# Fitting a minibinder to a cyanobacterial RNA-binding protein

The surface this binder covers is mostly helical: a hydrophobic stretch of leucines, isoleucines and a tryptophan, with acidic residues at one edge and a separate, arginine-rich patch. It belongs to an RNA-binding protein from Cyanophyceae, and the sequence may represent just one domain. All structures and binding effects here, however plausible, are computed rather than measured.

The target: MSDRPIDRGQQWLKQLLTLAACPTEVHAEEKPDCYWLTIDHTNLTPEQIDILIGAKGSVLDSIQYLANTILNLGQTPDQQAAYTIELNNYRSHRQAELEAIALNAVAHVRETGEEFEIKSLSSAERRQLHNLLKEYDDLETYSRGQEPDRRLVVYRR

The 63-residue starting binder: MTRKEKVAEAIDRLKKMPERQEKINSDPETTKPAAKLAAFLEKIAEAFDSADDDDDDDDDDDY

Predicted starting complex, target first:
């Protein structure tokens, strides 16, 4: 029973993991814009890790979505929190991949002058790339098409 | 997609975790945790429905 958002997130996630037959420690860290909850993978089997991550991170994303929904329900505005849930460096690895994709898109557009399409991204990933790319004053982005073929387009201003 | 639909989808996905473990393990003892997990997830759905006064929470960032 804790009033702090970081403790609520940690306790909730530990409870979920125990119920999912994947009991392990949860390490919590406050970051500038969220509480980072890391599921300790050292006591989990490879099968348990795979189940908790799911295809393309879908299960991990669902756990994170539910945390952000239920833990904020009924909380006052000053007790609202954002939670990021990490397992086995999945989020960190994906972030590095998106950063590399952004750099490649920048290089392509600057070298050729032609627009560049980035396909096979989730809506969240397109948002992440958009944010990464807005640091480049000479480039613009927008999304084109409809799911599942919706893509991020990068072009020179 | 509405917030209620996103919650239901996430819950549905999490309920399938024990089924994947059962396929791999074939151990009858895994069925008891599955029922407790499902009950836990259903309480989340019920809490969200009873507190639902937010129909415009579809944050449509068109990226």
């Amino acid at each position: 029973m804790s009033d702090r958002p970081i403790d609520r997130g940690q306790q909730w996630l530990k409870q979920l993991l125990t119920l999912a037959a994947c009991p392990t420690e949860v390490h919590a860290e406050e970051k500038p814009d969220c509480y980072w909850l890391t599921i300790d993978h050292t006591n989990l089997t490879p099968e348990q890790i795979d189940i908790l991550i799911g295809a393309k991170g879908s299960v991990l994303d669902s756990i994170q979505y539910l945390a952000n929904t239920i833990l904020n329900l009924g909380q006052t505005p000053d007790q609202q929190a954002a939670y990021t849930i990490e397992l086995n460096n999945y989020r960190s690895h994906r972030q590095a991949e998106l950063e590399a994709i952004a750099l490649n898109a920048v290089a392509h557009v600057r070298e050729t002058g032609e627009e560049f399409e980035i396909k096979s991204l989730s809506s969240a990933e397109r948002r992440q790339l958009h944010n990464l790319l807005k640091e480049y004053d000479d480039l613009e982005t927008y999304s084109r098409g409809q799911e599942p073929d919706r893509r991020l387009v990068v072009y020179r201003r | 997609m509405t917030r209620k639909e996103k919650v239901a989808e996430a819950i549905d996905r999490l309920k399938k975790m024990p089924e994947r473990q059962e396929k791999i393990n074939s151990d009858p003892e895994t069925t008891k945790p599955a029922a407790k997990l499902a009950a836990f997830l259903e309480k989340i759905a019920e809490a969200f429905d009873s507190a639902d006064d937010d129909d415009d929470d579809d944050d449509d960032d068109d990226y």

The binder lays two helices and their connecting loop across the hydrophobic stretch, while its acidic tail reaches the arginines. Each step mutates the reference, the best design up to that point, and is compared with it.

## Helix 2 and the connecting loop

Step 1 is K36G, removing a helix 2 lysine that only grazes the target's Leu19. The mutation is predicted to be neutral and is not kept. Glycine stays marginally in touch with Leu19, so the lysine side chain probably adds little.

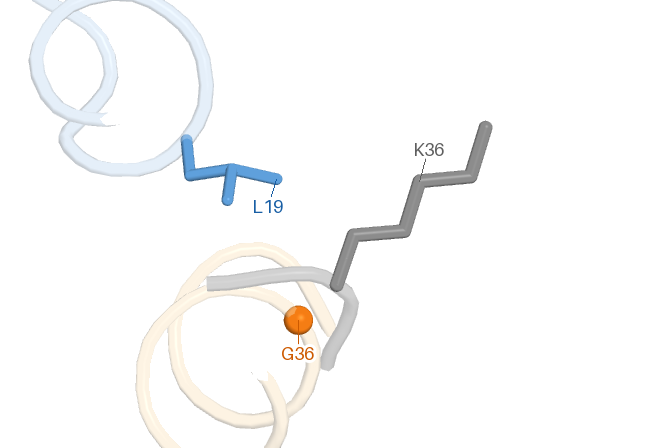
K36G beside the target's Leu19, with the old side chain gray, the new one orange and target residues blue. These views use one predicted model apiece and draw its polar contacts as dashes; the discussion ignores those that don't recur across predictions.

Step 2, F40P, replaces a helix 2 ring nestled among the target's Trp12, Gln15, Leu16 and Leu19. The result is a large predicted loss, with no reliable binding pose. Proline likely both empties this site and disrupts the helix.

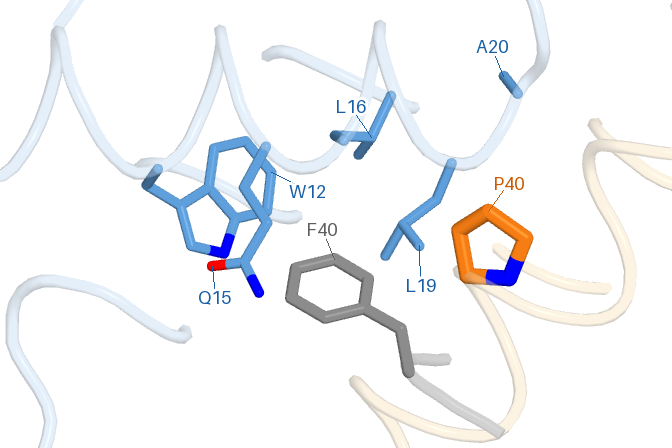
F40P with the target's Trp12, Gln15, Leu16 and Leu19.

Step 3 pairs R20I with Q21D, where helix 1 meets the loop. Both original residues lean on the target's Ile51, and the arginine forms a salt bridge with its Asp50. The pair is expected to reduce affinity. Neither replacement keeps a stable contact, and trading positive charge for negative plausibly suits this acidic edge poorly.

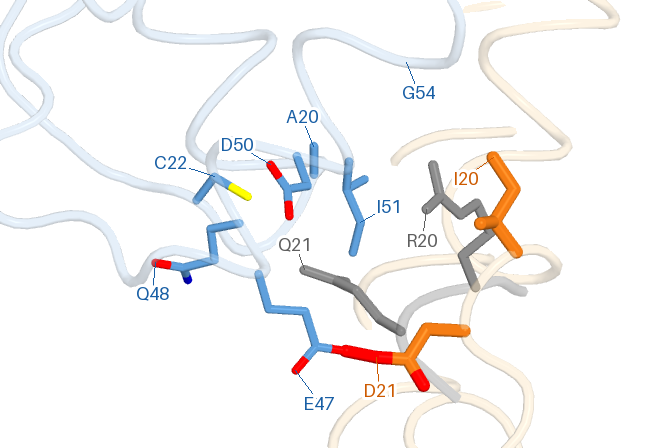
R20I and Q21D near the target's Glu47, Asp50 and Ile51.

Step 4 combines Q21R and F40V, changing the glutamine against the target's Ile51 and the ring beside its Trp12. This is computed to be strongly unfavorable, and the pose becomes uncertain. Valine may be too small to replace the ring, though the arginine could also contribute.

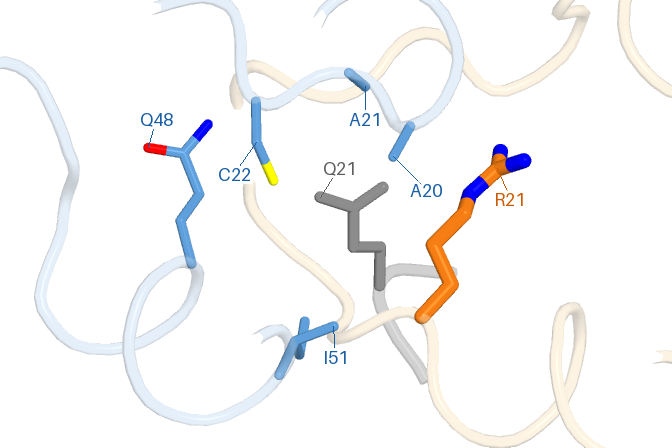
Q21R, overlaid on the earlier pose, near the target's Ala20, Ala21 and Ile51.

## Helix 1 along the target's central helix

In step 5, K6I and I11L alter binder residues resting on the target's Tyr65 and Leu66, respectively. Together they are predicted to be very harmful. No dependable pose emerges, so the contacts cannot tell us why.

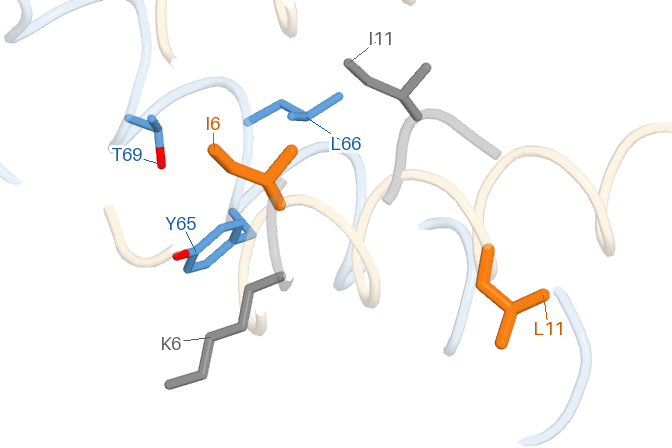
K6I and I11L, overlaid on the earlier pose, with the target's Tyr65, Leu66 and Thr69.

Step 6 tries K6F with A10M. The lysine lies along the target's Tyr65, and the alanine sits against its Ser62 and Leu66. A steep drop in affinity is expected, again without a trustworthy pose. Methionine may crowd a space sized for alanine, but both this pair and the previous one also remove the binder's Lys6.

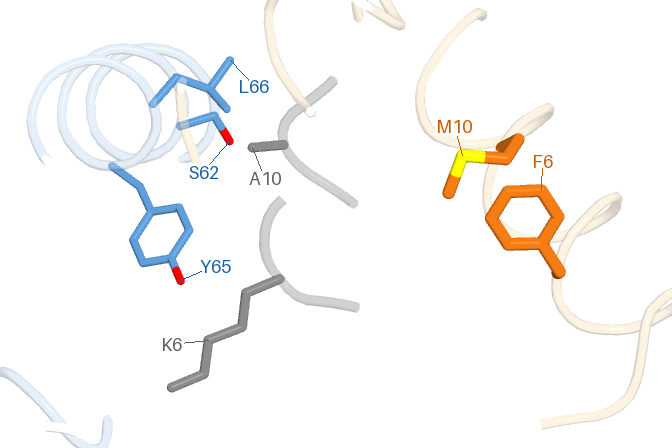
K6F and A10M, overlaid on the earlier pose, with the target's Ser62, Tyr65 and Leu66.

## The flanks of the hydrophobic stretch

Step 7 brings P33L and A47I to helix 2. The proline skims the target's Leu19, and the alanine skims its Ile70 and Leu73. This is a predicted gain, and both mutations enter the reference. Leucine now sits against the target's Leu19 and Ala21, while isoleucine remains peripheral. The added hydrophobic contact is a plausible cause, but neither mutation is tested alone.

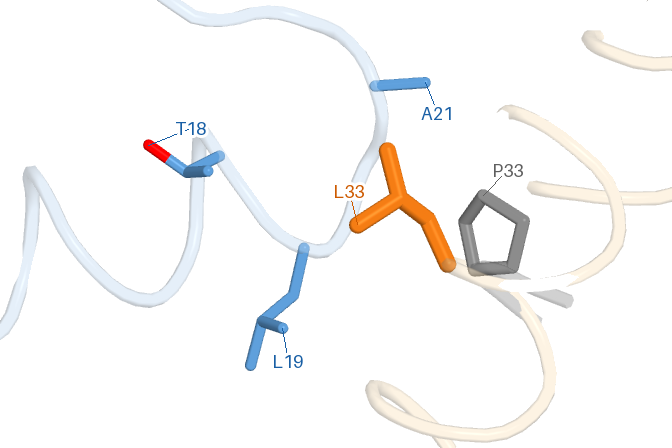
P33L with the target's Thr18, Leu19 and Ala21.

Step 8, M17Q, changes a helix 1 methionine lodged against the target's Ile51 and Val59. It is predicted to be highly deleterious. Glutamine reaches the target's Ala20 and hydrogen-bonds to the Ile51 backbone, but leaves Val59, and the binder's Arg20 loses its salt bridge. The new bond apparently cannot pay for putting a polar group in a greasy site.

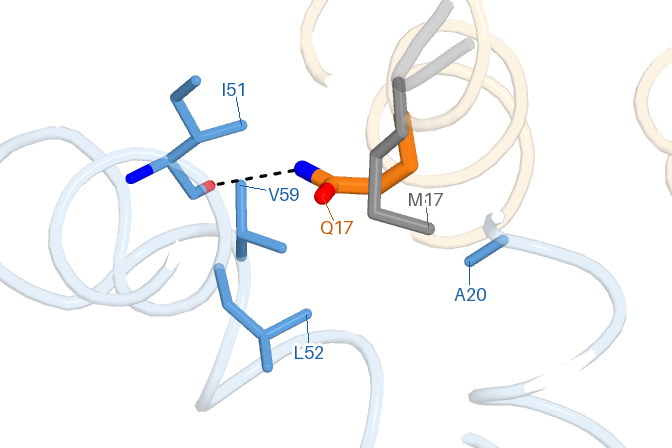
M17Q among the target's Ala20, Ile51, Leu52 and Val59.

## The tail and the margins

Step 9 joins K36N, at the lysine grazing the target's Leu19, with D61W, at a tail aspartate making a backbone hydrogen bond to the target's Arg150. The pair is computed to be very unfavorable. Asparagine stays marginal, while tryptophan hydrogen-bonds to the target's His130 and meets its Thr141, Tyr142 and Leu152. Losing an acid near the arginines may outweigh those contacts, though the two mutations cannot be separated.

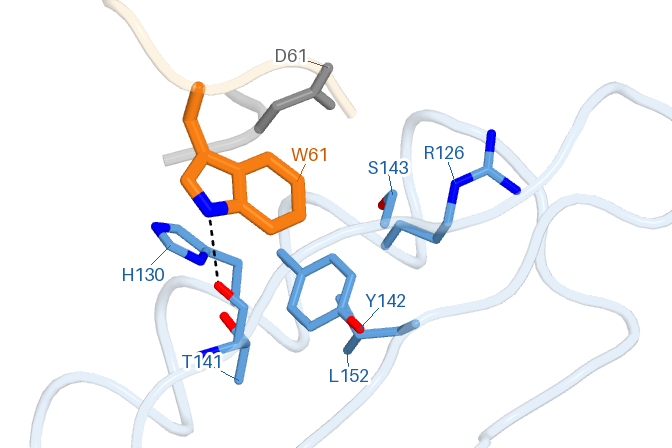
D61W near the target's His130, Thr141, Tyr142 and Leu152, with the old binder overlaid on the new pose.

Step 10 is A34V, at a helix 2 alanine just within reach of the target's Leu19. A large loss is predicted. Valine gets no better grip, and the contacts do not explain the drop. Its branched shape may fit the helix poorly.

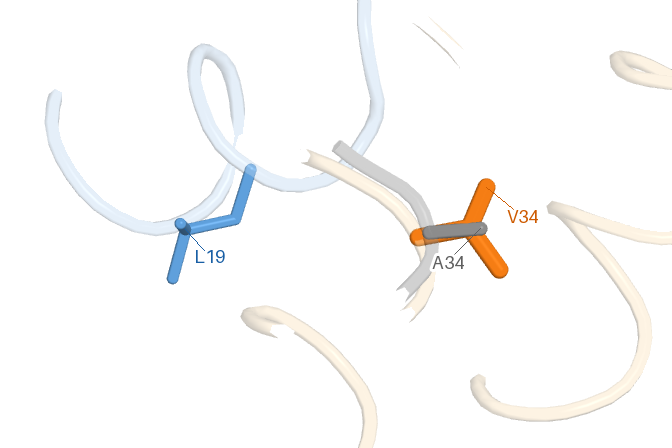
A34V beside the target's Leu19.

## The loop and the polar contacts

In step 11, Q21A trims a loop glutamine that, in the reference, rests on the target's Ile51 and hydrogen-bonds to the backbone of its Ala20 and Ala21. This is expected to reduce affinity sharply. Alanine loses those bonds and only brushes Ile51, suggesting that glutamine's reach and amide group anchor the loop.

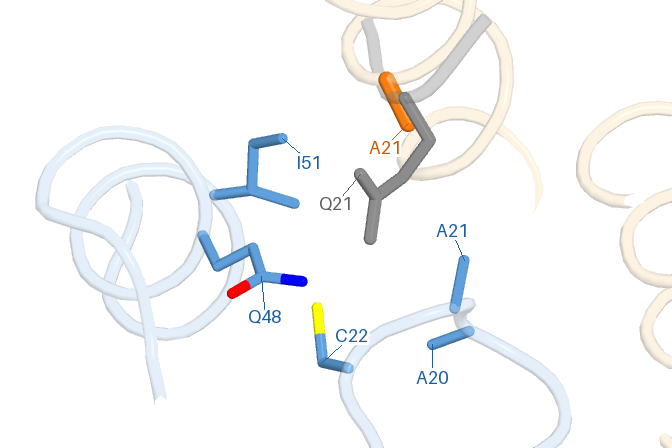
Q21A with the target's Ala20, Ala21 and Ile51.

Step 12 makes R13Y and F48Y. The helix 1 arginine contacts the target's Ser58 and Val59 and hydrogen-bonds to its Ser62; the helix 2 phenylalanine covers the target's Thr69, Ile70 and Leu73. The combination is predicted to be very harmful. The new Tyr13 retains only Ser58, and Tyr48 only Thr69. Either the lost hydrogen bond or the reduced hydrophobic cover could be responsible.

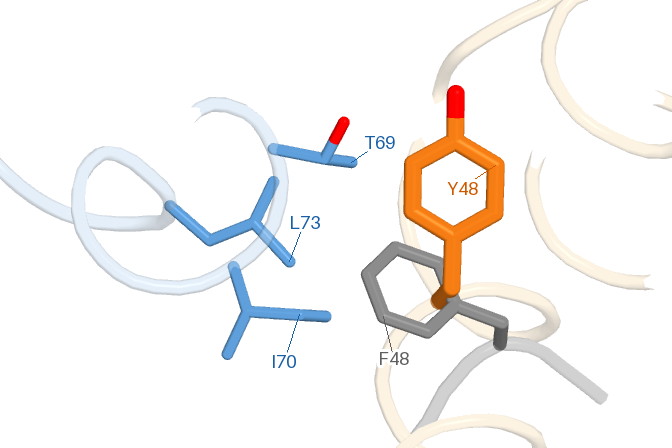
F48Y with the target's Thr69, Ile70 and Leu73.

Step 13 couples R20F with I47Q. In the reference, the arginine lies on the target's Ile51 and forms salt bridges with its Glu47 and Asp50, while the isoleucine skirts the target's Ile70 and Leu73. The predicted loss is large, and no convincing pose remains. Removing the positive charge is a suspect, as in step 3, but again it is not the only change.

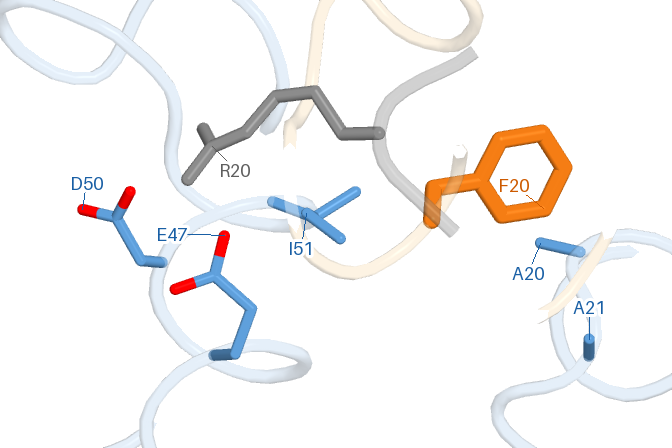
R20F, overlaid on the earlier pose, near the target's Glu47, Asp50 and Ile51.

Step 14, R13S, shortens the arginine that meets the target's Ser58, Val59 and Ser62. It is predicted to be harmless, and the reference stays as it is. Serine gives up Ser58 and Val59 but preserves the hydrogen bond to Ser62, which tyrosine lacked. That bond may matter more than side-chain length.

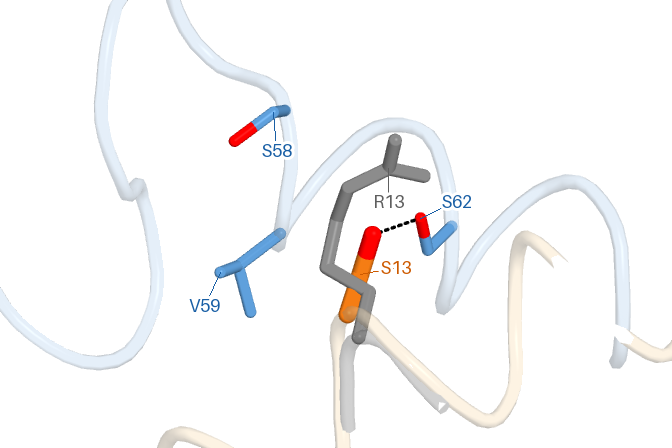
R13S with the target's Ser58, Val59 and Ser62.

## The inner face of helix 2

Step 15 is I44Q, at an isoleucine in only faint contact with the target's Trp12 and Leu66 in the reference. The mutation is expected to enhance affinity and is carried forward. Glutamine hydrogen-bonds to Trp12 and settles against the target's Ile70, while helix 1 gives up some contact with Leu66. Tryptophan's ring NH offers a polar partner amid hydrophobic surroundings, which probably explains the benefit.

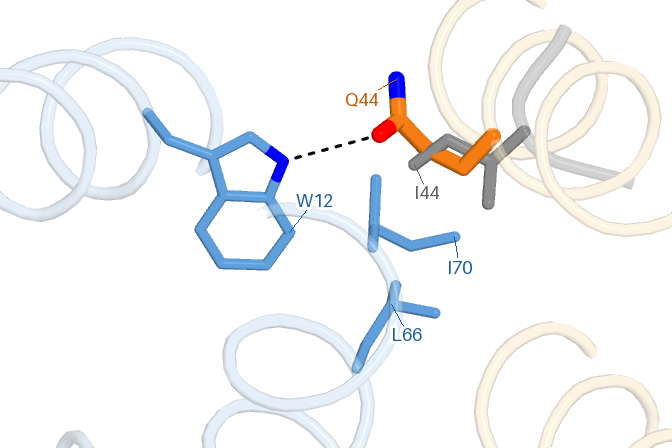
I44Q with the target's Trp12, Leu66 and Ile70.

In step 16, L37M swaps a leucine seated on the target's Leu19 and Ala20. It is computed to be unfavorable. Methionine keeps both and adds the target's Leu16, but the binder's Gln21 and Glu22 lose hydrogen bonds to the target's Ala20 and Glu47. The longer side chain may nudge the loop out of place.

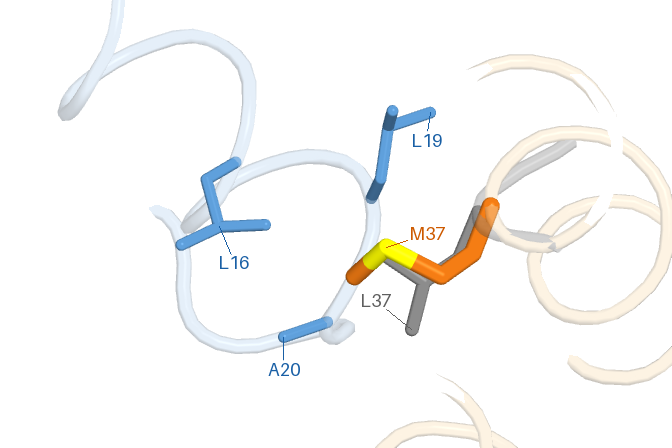
L37M with the target's Leu16, Leu19 and Ala20.

Step 17 introduces L33M and F48W. The leucine touches the target's Leu19 and Ala21, and the phenylalanine its Thr69 and Leu73. Together they are predicted to be strongly deleterious. Tryptophan adds the target's Ile70, but methionine lets go of Ala21, and the same loop hydrogen bonds disappear. Either substitution might shift the binder's seating.

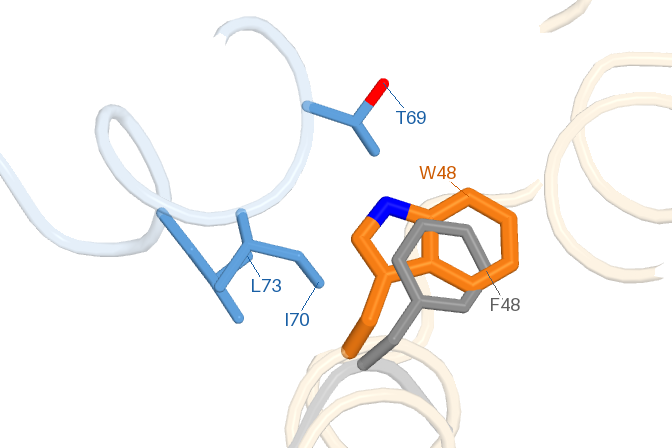
F48W with the target's Thr69, Ile70 and Leu73.

Step 18, L41I, reshapes a leucine with only glancing contact to the target's Leu16 and Leu66. The outcome is a major predicted loss, with the pose unresolved. Such light contacts do not account for it; branching nearer the backbone may disturb the binder's own core.

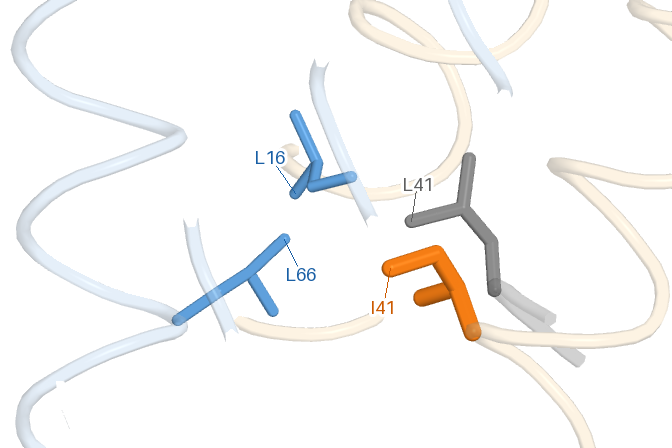
L41I near the target's Leu16 and Leu66.

Step 19 revisits L37M, at the leucine on the target's Leu19 and Ala20, and adds D60E, at a tail aspartate that brushes the target's Arg127. The pair is expected to reduce affinity. Methionine again picks up the target's Leu16, while glutamate finds no lasting partner. Since L37M alone is also a predicted loss, D60E offers no evident rescue.

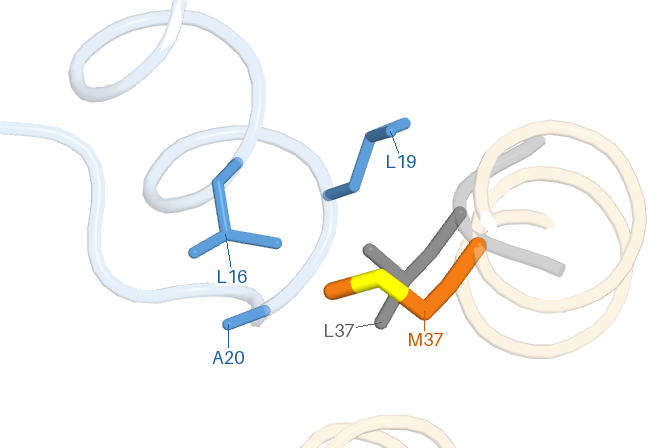
L37M with the target's Leu16, Leu19 and Ala20.

## What this surface asks of a binder

The best design carries P33L, A47I and I44Q. It has a confidently modelled interface and a large predicted gain over the start.

Its sequence: MTRKEKVAEAIDRLKKMPERQEKINSDPETTKLAAKLAAFLEKQAEIFDSADDDDDDDDDDDY

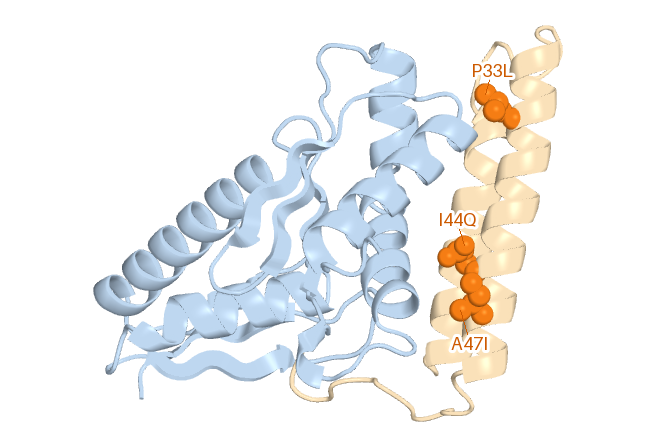
The final complex, with the target pale blue, the binder pale orange and side chains that differ from the start as orange spheres.

The predictions favor hydrophobic side chains of well-matched size: the binder's Phe40 in the site around the target's Trp12 and Leu16, Met17 against the target's Ile51 and Val59, and Leu37 over the target's Leu19 and Ala20. The binder's Leu33 and Phe48 extend this cover, though they are tested only in pairs.

They also favor polar groups with specific partners. Glutamine at binder position 44 bonds to the target's Trp12, and glutamine at 21 to the target's backbone. Position 13 can reach the target's Ser62 with either arginine or serine. Less directly, the results support a positive charge at binder position 20, facing the target's Asp50, and an acid at 61, near its arginines.

The predictions argue against proline at binder position 40, a polar amide at 17, alanine at 21, methionine at 37, and β-branched residues at 34 or 41. Extra contacts alone are a poor guide, since several mutations add them and are still expected to weaken binding.